Editing a minibinder against an Algoriphagus XRE-family regulator

The starting design was a 63-residue minibinder with three helices, the first of which lay against a largely hydrophobic, helical surface of its target, a DNA-binding transcriptional regulator from Algoriphagus with an XRE-family helix-turn-helix domain. Every structure and binding outcome described here was computed, not measured.

Target sequence: MEHEVIVQISNKIKSIRKEKGMTLQDIADLAGVTKGLISQIENSRTIPSLLVLIQIVKALKVDLDSFFSELDLHAREAPILVQRKSAYVRFEKEAASGYEYSRIFTKKVKQSTIDIVLLEIQPGSSRDFVQTEAFEYKYIISGSVRYLFRDQEIDLEPGDSMLFDGRLEHNPVNIGDAPVQMLVVYFFEEKA

Starting binder: MSEKDKIALVKFVVNWWENEGFDATEEEVELIKELRAYYVENGLSKYRADILQEIIDDWERRQ

In silico complex, binder last:
């Protein structure tokens, strides 16, 4: 696994400290940590906790915005990611009984954040129309689902898929006797 | 902490969590709760607010 953002942080701390003519001891005193820890962080020998990192940035007398905005947060990560089904994380997206969401992956790709989710819809479930500020891809794994839009209905069977702008009001309804399972990929536009 | 500081910090924290995860301390979780509240109150990225909630939930499970 590559930790390129951590290396960027280390380099940026060192660069700013030298630009401002500060010693390791100067930063250590201001941040409330040891000189040895600052040295280890600057040389990428240790990873600081979030609060220690914030204290160091403040000790460098720069805004958190200025420090963090310049990092390339798209730095390379492991080229192969694997998520086992046992590690999926349940979460509540809407307050609707029978609509069960499990997160598989969330990843930044270019200027979009991709959220990959398993949605299970129990027979007889109902909810109101919803909107999401994302494009949505759906692939039906099992069951039969009817997608209600304000002006049309679209029935999907296993193996079918659909891509649409989630800002359109929509409502998936299980029209069968077995649970619906679908893979959902959300494509969020970059937003602050 | 300025508005721009909060936004920059949230983007960094979300990225760090998504790529590596981390074991947040109680003090760090309190900061993350404040940042999430700021995001929700100001209608900022729901995606990022949800990730901040995951960090909080992970810490609570470990208690």
């Amino acid at each position: 696994m590559e930790h390129e953002v951590i290396v960027q942080i280390s380099n940026k701390i060192k660069s700013i400290r030298k630009e401002k003519g500060m010693t390791l001891q100067d930063i250590a005193d201001l941040a409330g940590v040891t000189k040895g820890l600052i040295s280890q962080i600057e040389n990428s020998r240790t990873i600081p906790s979030l609060l220690v990192l914030i204290q160091i940035v403040k000790a460098l007398k720069v805004d958190l915005d200025s420090f963090f905005s310049e990092l390339d947060l798209h730095a390379r990560e492991a080229p192969i990611l694997v998520q086992r089904k046992s590690a999926y994380v349940r979460f509540e997206k809407e307050a609707a009984s029978g609509y069960e969401y499990s997160r598989i992956f969330t990843k930044k790709v270019k200027q979009s954040t991709i959220d990959i989710v398993l949605l299970e819809i129990q027979p007889g479930s109902s909810r109101d129309f919803v909107q999401t500020e994302a494009f949505e891809y759906k692939y039906i794994i099992s069951g039969s689902v009817r997608y209600l839009f304000r002006d049309q209905e679209i029935d999907l069977e296993p193996g079918d898929s659909m891509l649409f702008d989630g800002r359109l009001e929509h409502n998936p309804v299980n029209i069968g006797d077995a649970p619906v399972q679908m893979l959902v990929v959300y494509f969020f536009e970059e937003k602050a | 902490m300025s508005e721009k500081d909060k936004i920059a910090l949230v983007k960094f924290v979300v990225n760090w969590w998504e790529n590596e995860g981390f074991d947040a301390t109680e003090e760090e979780v309190e900061l993350i709760k404040e940042l999430r509240a700021y995001y929700v109150e100001n209608g900022l990225s729901k995606y990022r607010a949800d990730i901040l909630q995951e960090i909080i939930d992970d810490w609570e499970r470990r208690q």

On helix 1, the binder's L9, F12, V13 and W16 covered a patch that included the target's I9, I47, L50, L53, I54 and F68. Two acidic binder residues, D5 and E28, hydrogen-bonded to target backbone beside this patch, while Y39 and R48 met the target's C-terminal tail, E190 to A192. Each candidate was made from, and compared with, the best design so far, called the baseline.

The first candidate combined F12->Y and E28->A. F12 had rested among the target's I9, L53, F68 and L71, and E28 had hydrogen-bonded to the backbone of target L50 and L51. Predicted binding was weaker, and the baseline stood. Y12 traded L71 for L50, and A28 lost the hydrogen bonds. That loss, a hydroxyl in nonpolar surroundings, or both could explain the result.

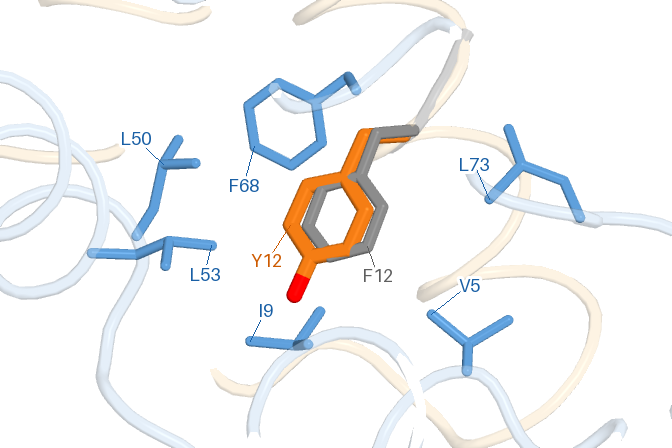
F12->Y near target I9, L50, L53 and F68, with the old side chain gray, the new one orange and target residues blue. These views use one predicted model apiece and draw its polar contacts as dashes; some don't hold up in repeat predictions, and the text doesn't count them.

The next candidate carried A8->Y, at an alanine touching target D65, and F12->D, within the hydrophobic patch. Predicted binding was much weaker, and neither edit was kept. No reliable pose emerged, so new contacts could not be assigned. Burying a charge and crowding a ring into an alanine's space were both plausible causes.

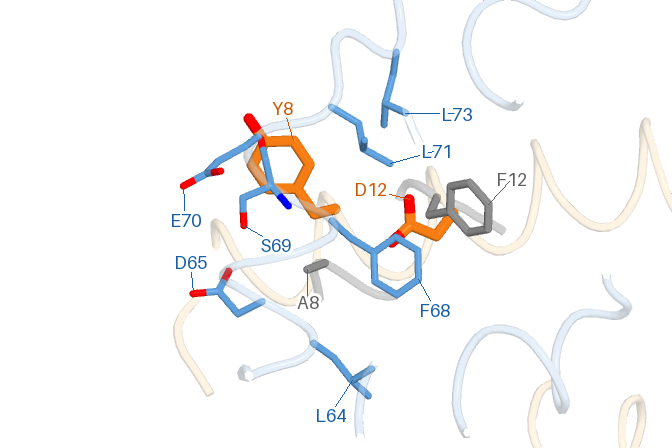
A8->Y and F12->D overlaid on the earlier pose, near target D65, F68 and L71.

E18->S and Y47->M altered a glutamate that grazed target T106 and a helix 3 tyrosine lying against target T106 and T113. Predicted binding was essentially unchanged, so the baseline remained. S18 settled against T106, and M47 touched the target's T113 and F188, apparently an even exchange of contacts.

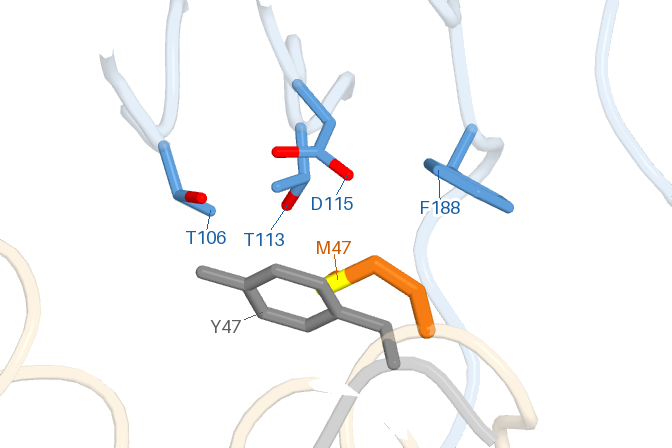
Y47->M beside target T106, T113 and F188.

Y39->R and Y47->H replaced two tyrosines, one against target A192 and the other against T106 and T113. The modelled interface deteriorated, and the pair was dropped. Neither new residue held a lasting contact, and the binder's I7, K11 and S45 also left A192. A looser hold on the tail may have outweighed new contacts elsewhere with target L50 and R76.

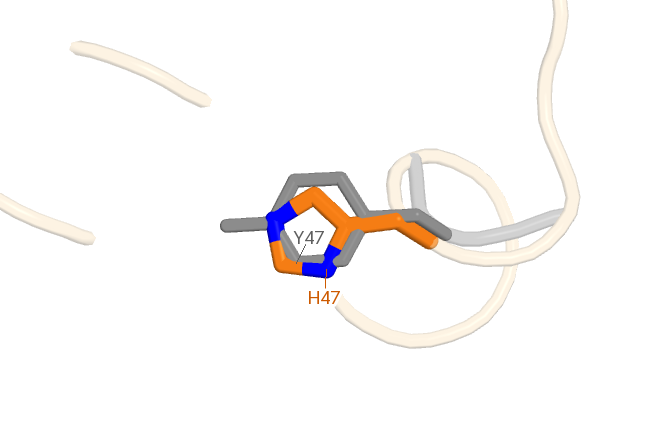
Y47->H, with no target residue near enough to be drawn.

K11->M changed a lysine resting on target A192, and E28->V changed the glutamate bonded to the backbone of target L50 and L51. The predicted effect was negative, leaving the baseline in place. V28 still touched both leucines, but its side chain could not hydrogen-bond, and M11 only brushed target L73. The salt bridge from binder R48 to target E190 also disappeared. As with alanine, nonpolar contact at position 28 seemed a poor substitute for a carboxylate, though the edit was not isolated.

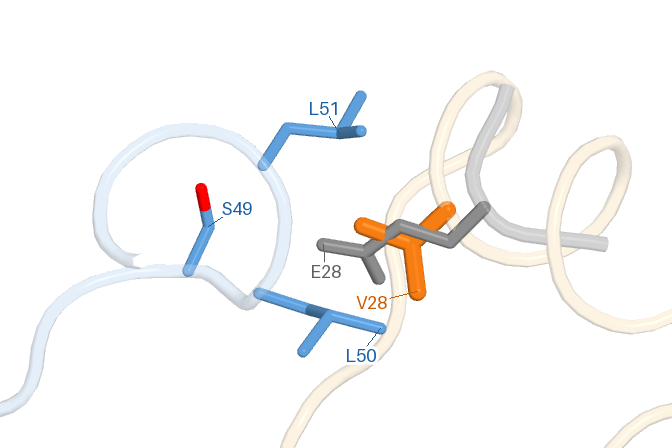
E28->V beside target S49, L50 and L51.

Another candidate paired A8->Y with Y39->D, at positions touching target D65 and A192, respectively. Predicted binding was greatly reduced, and both edits were discarded. The binder could not be placed with confidence. A8->Y had now appeared in two such results, suggesting limited room at position 8, although its partner could have been responsible each time.

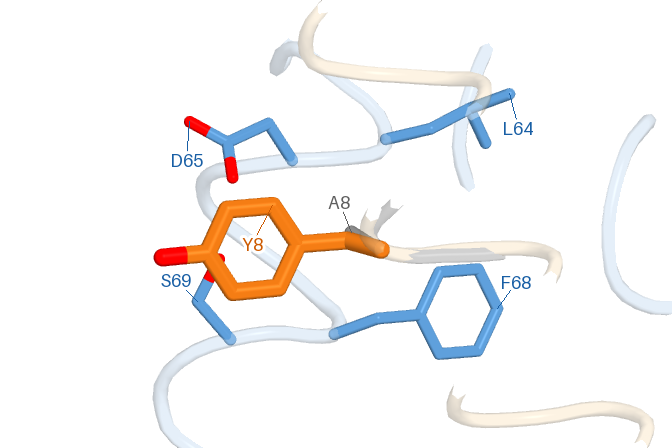
A8->Y overlaid on the earlier pose, near target L64, D65, F68 and S69.

I7->P and R48->M both concerned the target's tail: I7 had touched A192, while R48, close to the like-charged target K108, had formed a salt bridge with E190 and a hydrogen bond to the K191 backbone. Predicted binding stayed about the same, and the baseline was retained. Neither new residue kept a stable contact, but binder K4 gained a salt bridge with target D63, and binder A8 reached target F68 and S69. These gains, with relief of charge repulsion, may have offset the losses.

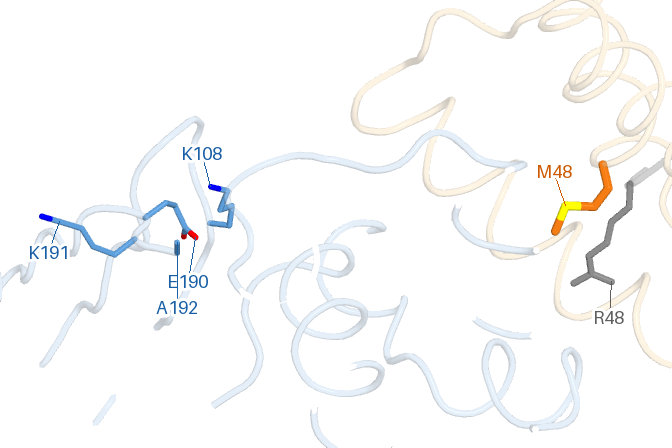
R48->M near target K108, E190, K191 and A192.

T25->S and Y47->E changed a loop residue that skimmed target L51 and the tyrosine against target T106 and T113. Predicted binding was stronger, and this candidate became the baseline. The contacts did not explain why, since S25 still skimmed L51 and E47 had no persistent partner. Longer-range attraction between E47 and target K108 was one possibility.

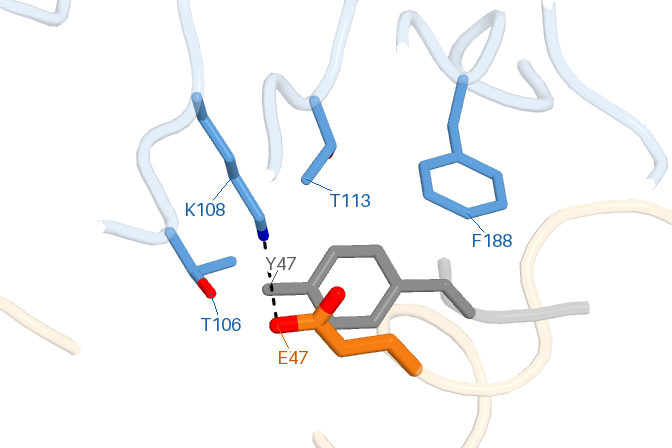
Y47->E near target T106, K108, T113 and F188.

K4->E and E47->Q followed. K4 had lain against target D65, whereas E47 had no regular contact. Predicted binding was reduced, so neither was carried forward. E4 remained against D65, and Q47 touched target F188. Electrostatics offered a likely reading: one edit put two acids together, and the other removed a negative charge near target K108.

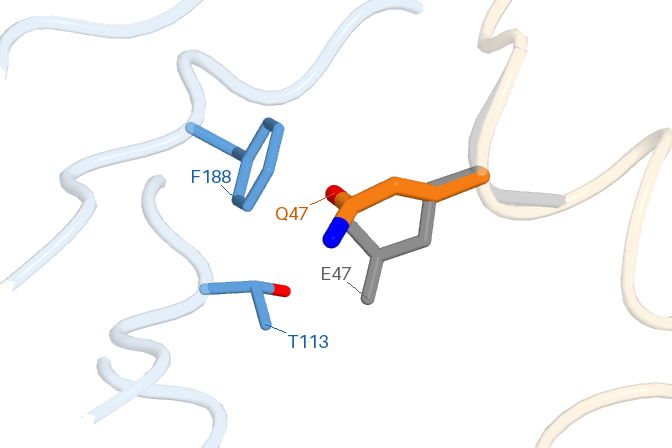
E47->Q beside target T113 and F188.

D5->R and L9->V both fell on helix 1. D5 had hydrogen-bonded to the backbone of target L64 and D65, and L9 had nestled against target I54 and F68. The predicted effect was strongly negative, and the baseline held. No dependable pose was found. Arginine cannot accept hydrogen bonds as aspartate does, and valine has less reach than leucine, so either might have contributed.

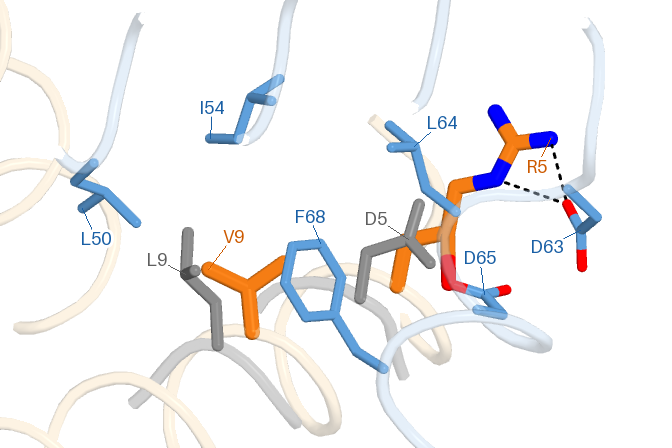
D5->R and L9->V near target I54, L64, D65 and F68.

S25->T restored the original threonine at the fringe of target L51, while E28->D shortened the acid then bonded to target S49 and the backbone of L50 and L51. The modelled interface improved, and both edits entered the baseline. T25 grazed S49, and D28 kept the backbone bonds but not the one to S49. Elsewhere, binder E20 gained a bond to the backbone of target V5, and binder L31 met L50. The shorter acid may have let the surfaces sit closer, though its effect was not tested separately.

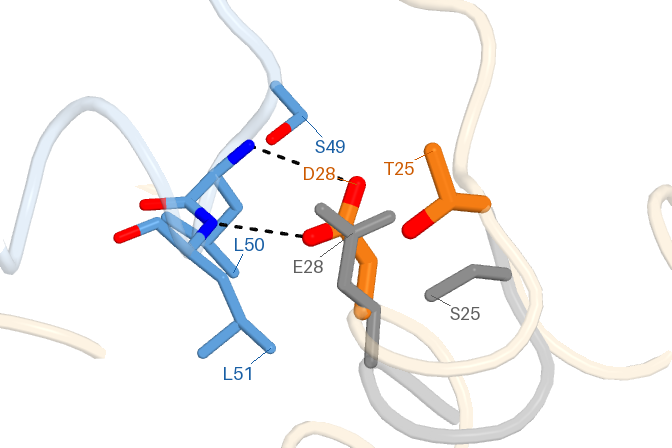
E28->D and S25->T beside target S49, L50 and L51.

L9->I and N15->M changed the leucine against target I54 and F68 and an asparagine against target L73. Predicted binding was improved, making this the new baseline. I9 on the binder kept I54 and exchanged F68 for L64, and M15 spanned target L71 and L73. Binder F12 added target L50, and binder K4 formed a salt bridge with target D63, although D5 lost its remaining hydrogen bond to target backbone. Broader coverage of the hydrophobic patch probably helped.

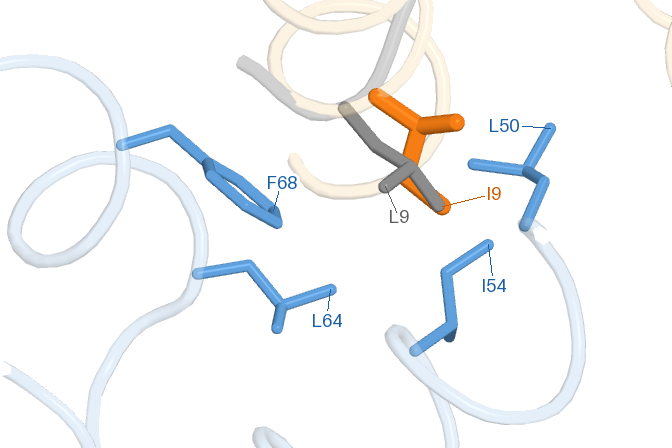
L9->I among target L50, I54, L64 and F68.

E20->F and L44->G were loop edits. E20 had touched target H3 and V5 and hydrogen-bonded to the backbone of E4, V5 and I6, while L44 had only brushed the target's tail. The modelled interface deteriorated sharply, and the edits were rejected. The pose shifted, with F20 touching target E2 and V5 without those bonds and G44 holding no contact. The missing carboxylate was a likely cause, but glycine might also have loosened its loop.

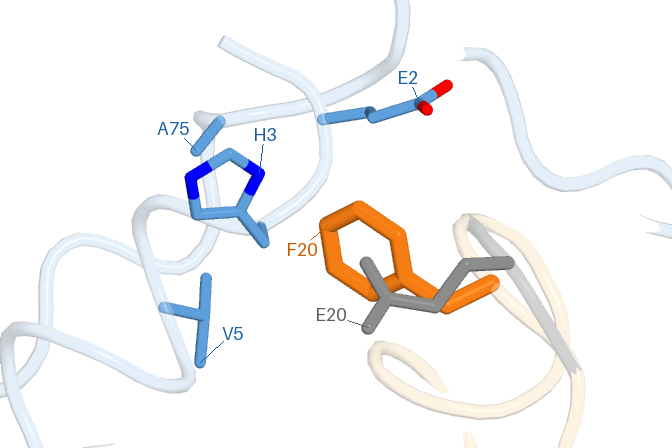
E20->F near target E2, H3, V5 and A75.

D5->Y and R48->A replaced the aspartate against target L64 and the arginine linked to target E190 and K191. Predicted binding was far weaker, and the baseline was kept. There was no trustworthy pose to inspect. Because losing R48 had been tolerated earlier, suspicion fell more on the bulky ring at position 5, although alanine need not behave like methionine.

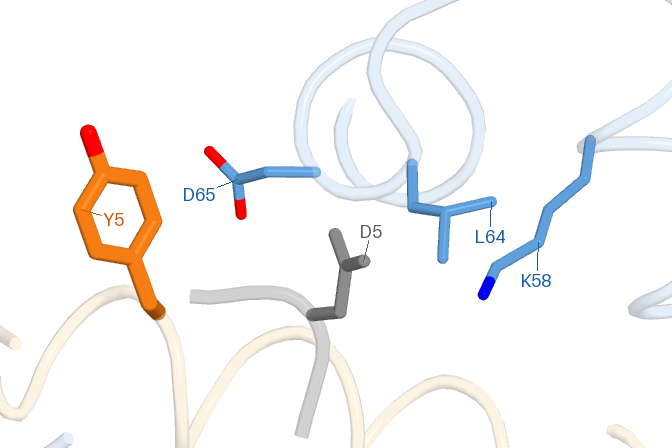
D5->Y overlaid on the earlier pose, near target K58, L64 and D65.

L31->E and Y39->F lay on helix 2, where L31 had touched target L51 and Y39 had hydrogen-bonded to the backbone of target A192. Predicted binding was sharply reduced, and the pair was set aside. E31 stayed against L51, F39 had no lasting contact, and binder K11 and E27 lost A192 and L51, respectively. A charge against leucine and the missing tyrosine hydroxyl could each have been costly.

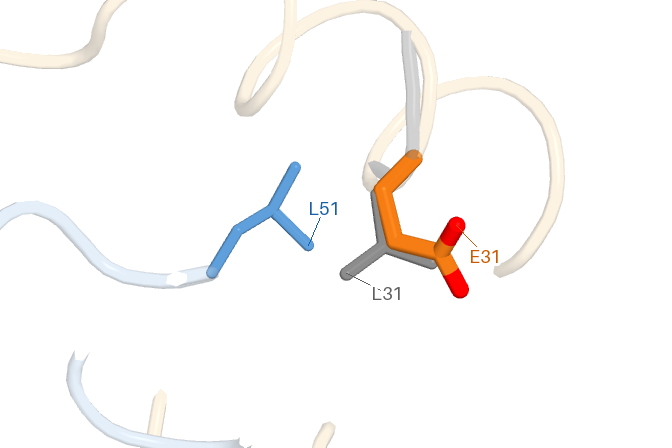
L31->E beside target L51.

The best design overall carried L9->I, N15->M, E28->D and Y47->E, with threonine back at position 25. Its predicted binding was much stronger than that of the starting design, and its interface was modelled with confidence.

Final binder: MSEKDKIAIVKFVVMWWENEGFDATEEDVELIKELRAYYVENGLSKERADILQEIIDDWERRQ

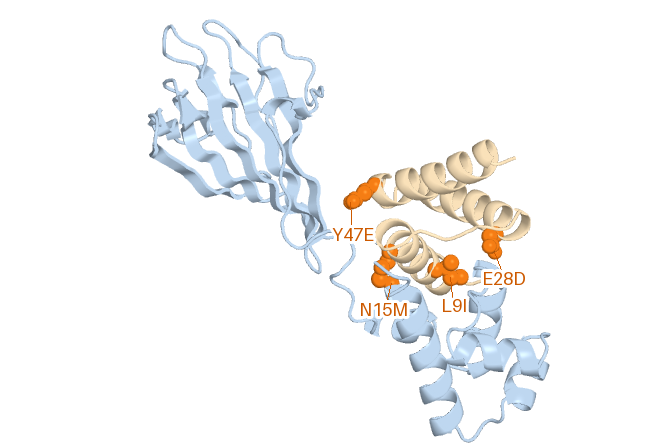
The final complex, with the target pale blue, the binder pale orange and side chains that differ from the start as orange spheres.

The predictions favor a binder that covers the target's hydrophobic patch with a nonpolar helix face, here the binder's I9, F12, V13, M15 and W16, with a small residue at position 8 and leucine at 31. Around that face, they favor acids that accept hydrogen bonds from target backbone, glutamate at 20 and aspartate at 28, along with aspartate at 5 and lysine at 4 near the target's acidic D63 and D65. Tyrosine at 39 appears to suit the target's tail, and glutamate is favored at 47 for less certain reasons, while R48 seems replaceable in some settings. Since the edits came in pairs, these individual preferences remain inferences. They argue against polar or charged residues at 12 and 31, large side chains at 5 and 8, an acid at 4, and removal of the hydrogen-bonding groups at 20, 28 and 39.